The starting design was a helical minibinder of 77 residues, set against a SnoaL-like domain-containing protein from Bacteroidota.

Target sequence: MTPKNLLKALVLAVLTVNSSVAFSNNSHTPENLIKRDSTMKIQHYTEVVDNYIRFLNEKNLEGILSLFADNGSVEDPVGSKIISGKAGLREFYSGAVNIDLKLKRTGPVRVAGMEAAFPFQLLMEVNSIPTITDIIDVFRFDEEGKIVQMRAFWGPVNQRQATE

Starting binder: MTLEERLRRLRDRIFDEYGSDFEARHQFRNLLFAVAEPELEDDQELLFRASAEGLREKYGDDPELREVVSEVEELRA

The two are predicted to dock like this:
């Protein structure tokens, strides 16, 4: 198989996608555009979730804050004082990036409308005791794809010592 | 004022004076759980007591913190 045959196969695949778009590609019909828009939205929200986890694990405060709208808020856990606005969010997440913690997503991101819910584990030491907290976060997004509200669901029964 | 309200006010005052701290916020939350929940399993009881110790280690020069933490521990005794 020569390099020209491989290039033709790649060009055909690219042209097939582009030609289908140009002439009657199902990817560009109203039904396929709706599917692609929903897929891109789900992909974006999943990327925000993965970046949130990654930035916390990397202690990247500015990365975390960049995911939030300027008027974004955090309720962690649900039932606690709501923290909102750039200064409040910076104070909250500055605390998180100054300790040794790890977040691990434990299941798929669930998307409905402009909200995403995901399960994860928080691993941290509580006075030198390695501790696992099972948490579900829910992000609500604005029209620009920024987090406008984060609610964290966890309570005492969701905590355990990590040594097993 | 209830013990729960005193604990929340103590937390807010401590964070206003010394800055917020994520582990300490978690530790105050564990004390609030201990005030609100009469029955904790062994792991949660351990984490409550570790949290009380951690708050004393970090903020134990504060007399109100020592008093309120001790009251939470006595509630659980």

Its second helix lay across a largely hydrophobic surface, with Phe22 among target residues Phe92, Ile99, Leu101, Leu122 and Met124, and His26 and Arg29 against the target's Trp154. Its third helix reached the target's Asn127, Ile129 and the strand from Gln159 to Gln161. All structures and outcomes here were computed by a model that judges predicted interfaces, and none was measured.

## Variant 1: along helix 2

With E23S, Q27L, N30P and F33Y, the design ranked far worse. Ser23 lost glutamate's hold on target Met124 and Asn127, and Pro30 gave up a hydrogen bond to target Gln159. Proline also tends to disrupt helices, making it a plausible culprit, though it was not tested alone.

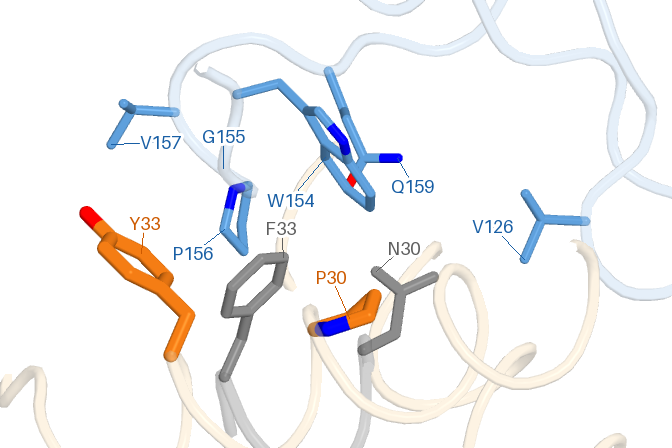
F33Y and N30P near target Trp154, Pro156 and Gln159, with old side chains gray, new ones orange and target residues blue. These views use one predicted model apiece and draw its polar contacts as dashes; the text follows the consensus of the predictions, so the two can differ.

## Variant 2: position 22

F22Q alone raised computed binding. Glutamine left target Leu101, Leu122 and Met124 but stayed against Phe92, Gly95, Ala96 and Ile99, adding a hydrogen bond to the Phe92 backbone. A flexible chain with a polar tip may suit this pocket better than a rigid ring. This became the working design.

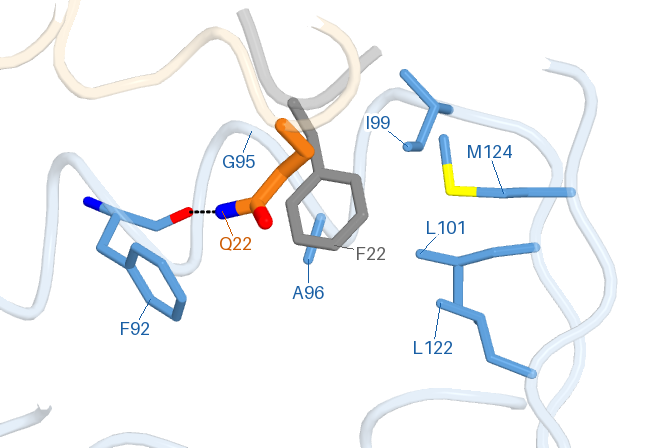
F22Q among target Phe92, Gly95, Ile99 and Met124.

## Variant 3: the middle of helix 2

H26Y, Q27M and R29E together ranked better and were carried forward. Tyr26 traded histidine's hydrogen bond to target Gln159 for contact with Thr133. Met27 lay against target Val126 and Asn127, while Glu29 kept only Pro77 and Trp154 of arginine's partners. Added nonpolar contact may have outweighed the lost hydrogen bonds. The binder's Gln22 also shifted toward target Leu101 and Met124.

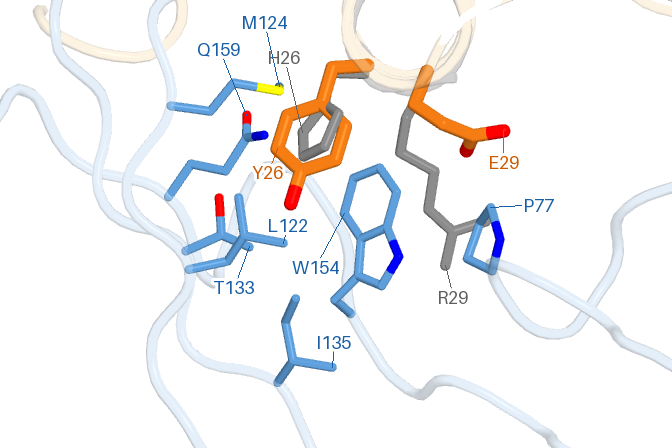
H26Y and R29E with target Pro77, Thr133 and Trp154.

## Variant 4: position 42

D42E left computed binding about level. Neither acid made lasting contact with the target, so a longer chain presumably had little to offer. The working design stayed unchanged.

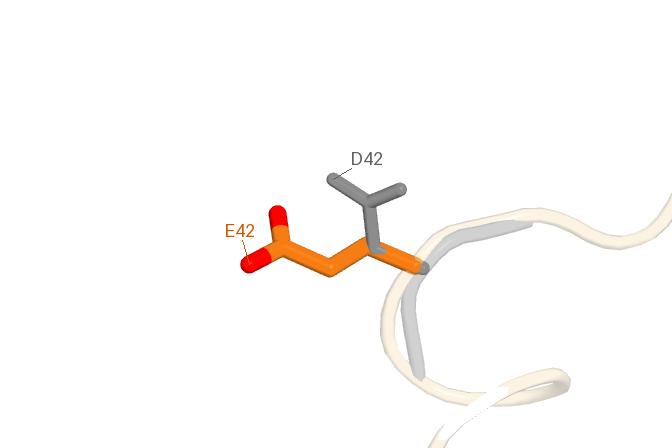
D42E, with no target residue close enough to draw.

## Variant 5: a loop and helix 3

The predicted effect of D21M, L46E, L47M and E53L was negative. Met21 only grazed target Gly95, whereas aspartate had rested on both Gly95 and Ile99. Glu46 added a hydrogen bond to target Gln161, but the binder's Asp43 lost its own. Met47 kept leucine's partners, and Leu53 remained peripheral.

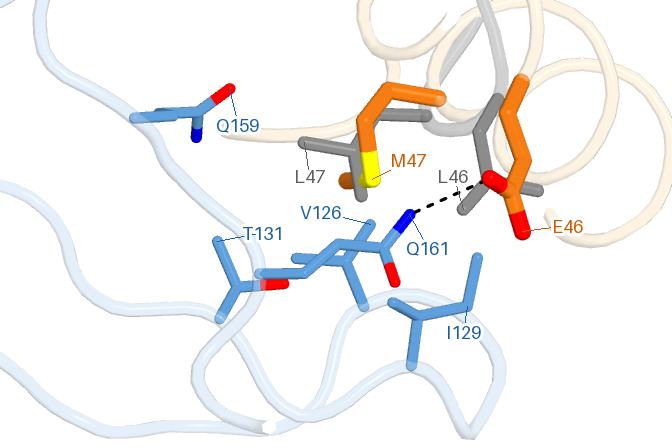
L47M and L46E beside target Val126, Ile129 and Gln161.

## Variant 6: lysine at 22

Q22K ranked about the same, and glutamine was retained. Lysine reached target Leu122 and formed a salt bridge with Asp76, while the binder's Glu23 and Tyr26 slipped off target Met124 and Val126, respectively. These gains and losses may have cancelled.

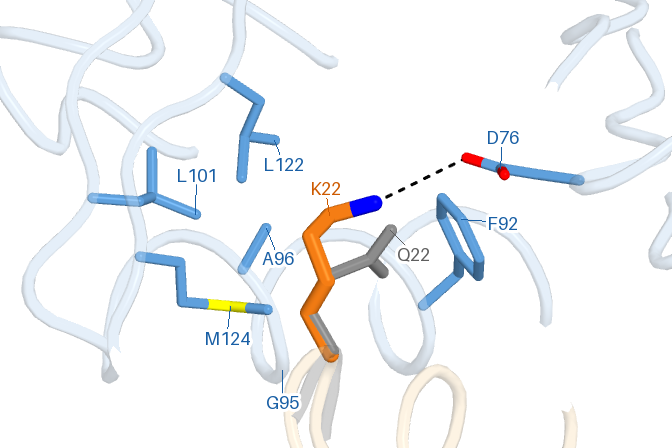
Q22K with target Asp76, Leu122 and Met124.

## Variant 7: positions 25, 33 and 43

Computed binding went down with R25K, F33I and D43T. Lys25 moved from target Phe92 to Asp76 and Pro77, the smaller Ile33 lost target Val157, and Thr43 touched target Arg160 instead of hydrogen-bonding to the Gln161 backbone. Any of these could have contributed.

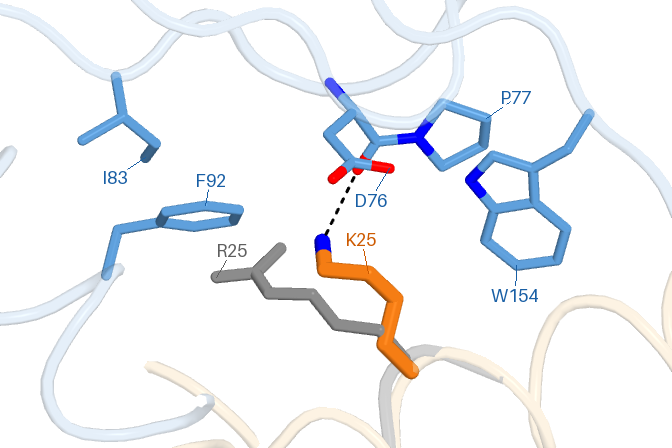
R25K near target Asp76, Pro77 and Phe92.

## Variant 8: across the helices

Combining R11T, Q22N, E23K and Q44I gave a design inferior by the score. The shorter Asn22 sat on target Ala96 and Ile99 rather than Leu101 and Met124, and Lys23 lost the hydrogen bond to the target's Asn127 backbone. Ile44's closer fit to target Pro156 and Val157 apparently did not compensate.

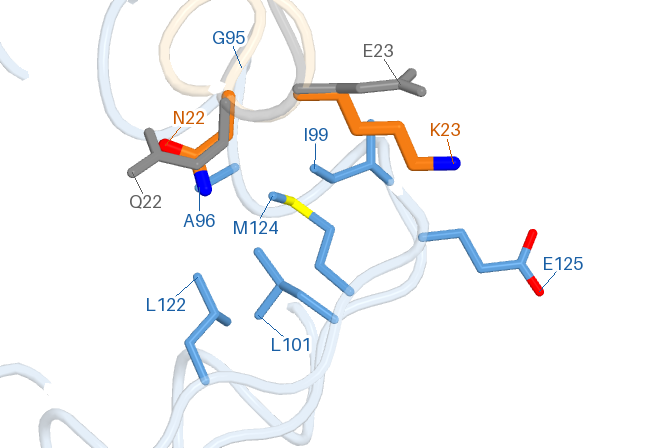
Q22N and E23K near target Ala96, Ile99 and Met124.

## Variant 9: helix 1 and position 26

R8Y, D12K and Y26N sent computed binding sharply down. Asn26 hydrogen-bonded to target Gln159 but lacked tyrosine's contacts with Met124 and Thr133. Lys12 lost aspartate's contact with target Lys81, perhaps through repulsion between like charges, and Tyr8 found no steady partner.

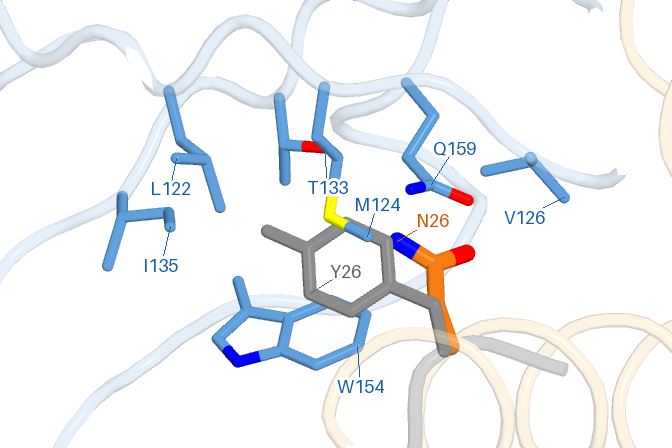
Y26N among target Met124, Thr133, Trp154 and Gln159.

## Variant 10: positions 22, 50 and 54

Q22F, A50S and G54R ranked far worse. Phe22 regained its broad hydrophobic contacts, but the binder's Asp21 came off target Gly95 and Ile99. Ser50 lost target Ile129, and both it and Arg54 pressed against Asn127. The result agreed with the earlier preference for glutamine, although crowding at that target loop could also have mattered.

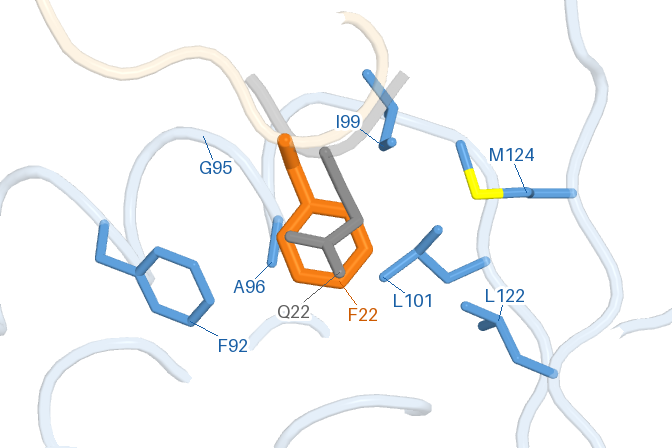
Q22F among target Phe92, Ile99, Leu101 and Leu122.

## Variant 11: along helix 3

For Q44V, L47I and G54N, the predicted effect was strongly negative. Ile47 abandoned target Val126 and Ile129 for Thr131, Gln159 and Arg160, while Val44 touched Pro156 and Asn54 met Asn127. Valine and isoleucine branch close to the backbone and suit helices less well, which may have contributed.

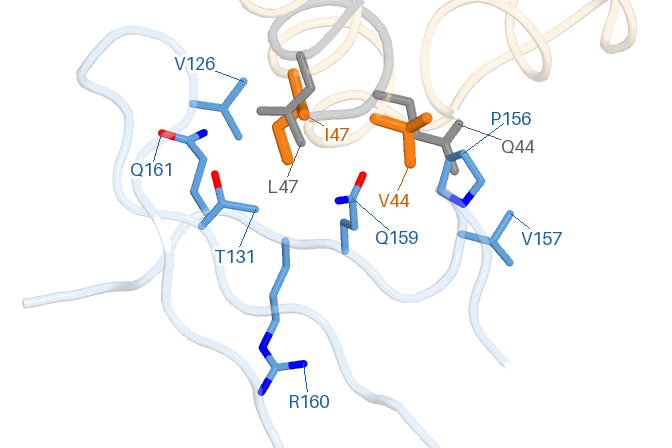
L47I and Q44V with target Val126, Thr131, Pro156 and Arg160.

## Variant 12: positions 11, 19, 33 and 47

The design carrying R11L, G19R, F33S and L47F ranked worse. Arg19 gained a salt bridge to target Glu91, and Phe47 spread onto the strand around Arg160 while leaving Val126. Ser33 lost target Val157, and the binder's Asp21 again lost its partners. New contacts were no guarantee of a better prediction.

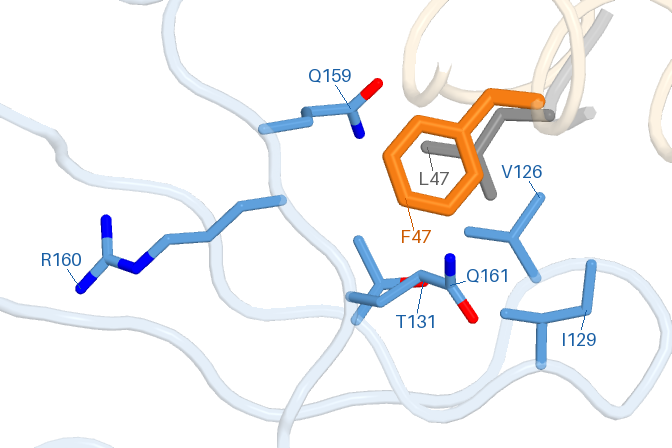
L47F near target Val126, Ile129 and Arg160.

## Variant 13: positions 23, 33 and 43

E23K, F33Y and D43L made little difference to computed binding and were not kept. Tyr33 preserved the ring's contacts with target Pro156 and Val157. Lys23 and Leu43 lost hydrogen bonds to the target backbone but touched Ile99 and Arg160, respectively, suggesting that neither bond was indispensable.

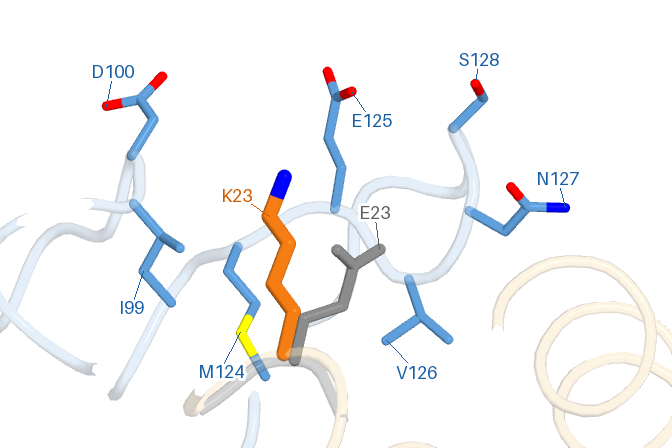
E23K beside target Ile99, Met124 and Asn127.

## Variant 14: helices 2 and 3

R25M, N30M, D43E and G54Y proved far inferior by the score. Met25 lost target Phe92 without finding another partner, and Glu43 no longer hydrogen-bonded to Gln161. Met30 touched target Pro156, while Tyr54 put a bulky ring against Asn127, where glycine had left room.

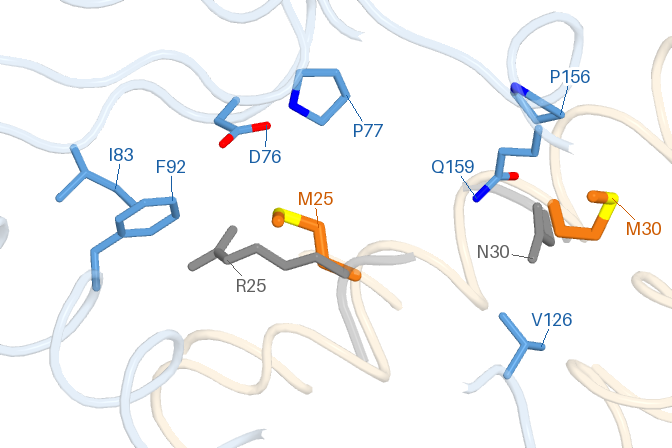
R25M and N30M with target Phe92, Pro156 and Gln159.

## Variant 15: positions 8, 27 and 54

Computed binding fell steeply with R8K, M27R and G54E. Arg27 and Glu54 hydrogen-bonded to the target backbone at Glu125 and Asn127, so their own contacts do not readily explain the drop. Elsewhere, the binder's Asp12 and Asp21 lost their partners, hinting at a shifted pose.

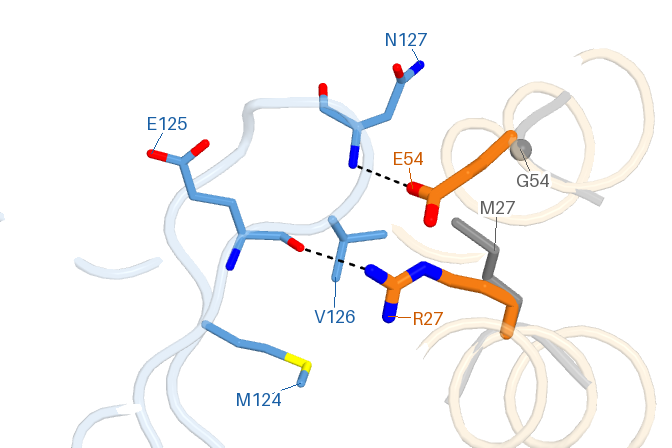
M27R and G54E near target Glu125, Val126 and Asn127.

## Variant 16: positions 22, 25, 26 and 43

Q22R, R25I, Y26N and D43N ranked better, giving a new working design. Arg22 kept glutamine's contacts and extended to target Leu122 and Trp154, while Ile25 bridged Phe92 and Trp154. Asn26 hydrogen-bonded to target Gln159, and Asn43 switched from the Gln161 backbone to that of Gln159.

Y26N had also appeared in the much poorer variant 9, but here it kept contact with target Met124. The smaller residue may have made room for Arg22, though no variant separated these changes.

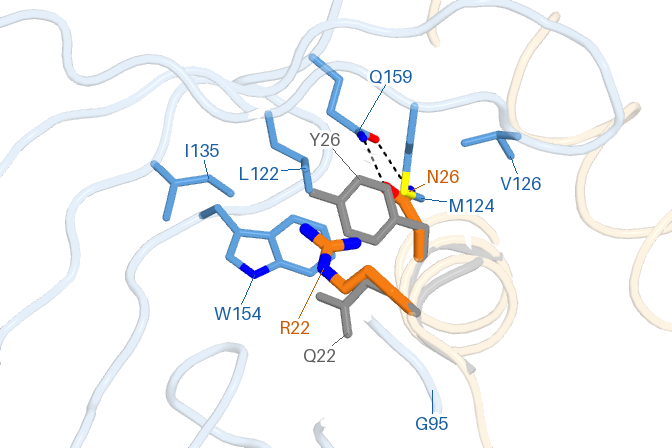
Q22R and Y26N among target Leu122, Met124, Trp154 and Gln159.

## What the predictions favor

Variant 16 was the best overall, ranking far above the start with a confidently predicted interface. Its net changes were F22R, R25I, H26N, Q27M, R29E and D43N.

Final binder: MTLEERLRRLRDRIFDEYGSDREAINMFENLLFAVAEPELEDNQELLFRASAEGLREKYGDDPELREVVSEVEELRA

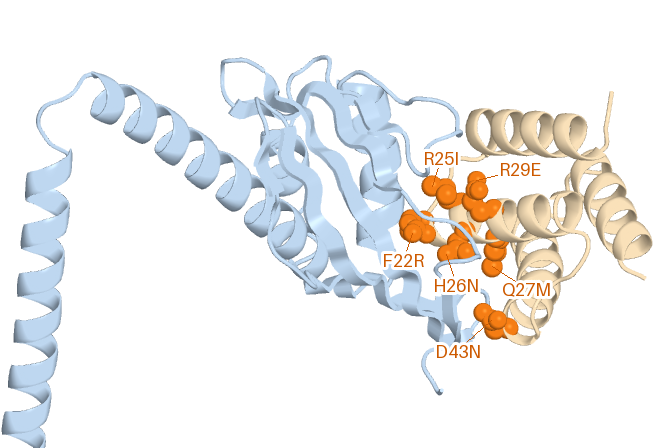
The final complex, with the target pale blue, the binder pale orange and side chains that differ from the start as orange spheres.

The predictions favored a long, flexible, polar-tipped side chain over phenylalanine at binder position 22, in the pocket by target Leu101 and Met124. This was the only improvement traced to a single position. Around target Phe92 and Trp154, they favored Ile25 and Glu29, with Asn26 and Asn43 hydrogen-bonding to Gln159, though these arrived in groups.

The best design also placed nonpolar Met27, Leu46, Leu47 and Ala50 along target Val126 to Ile129, an aromatic ring at 33 against Pro156 and Val157, and acids at 12 and 16 by Lys81.

The changes to avoid are less certain, since each came with others. Every variant replacing the binder's Gly54 or Asn30 ranked far worse, and those replacing Leu47 or shrinking Phe33 also lost ground. Overall, the predictions favored a close fit around target Met124 and Trp154, with space left beside Asn127.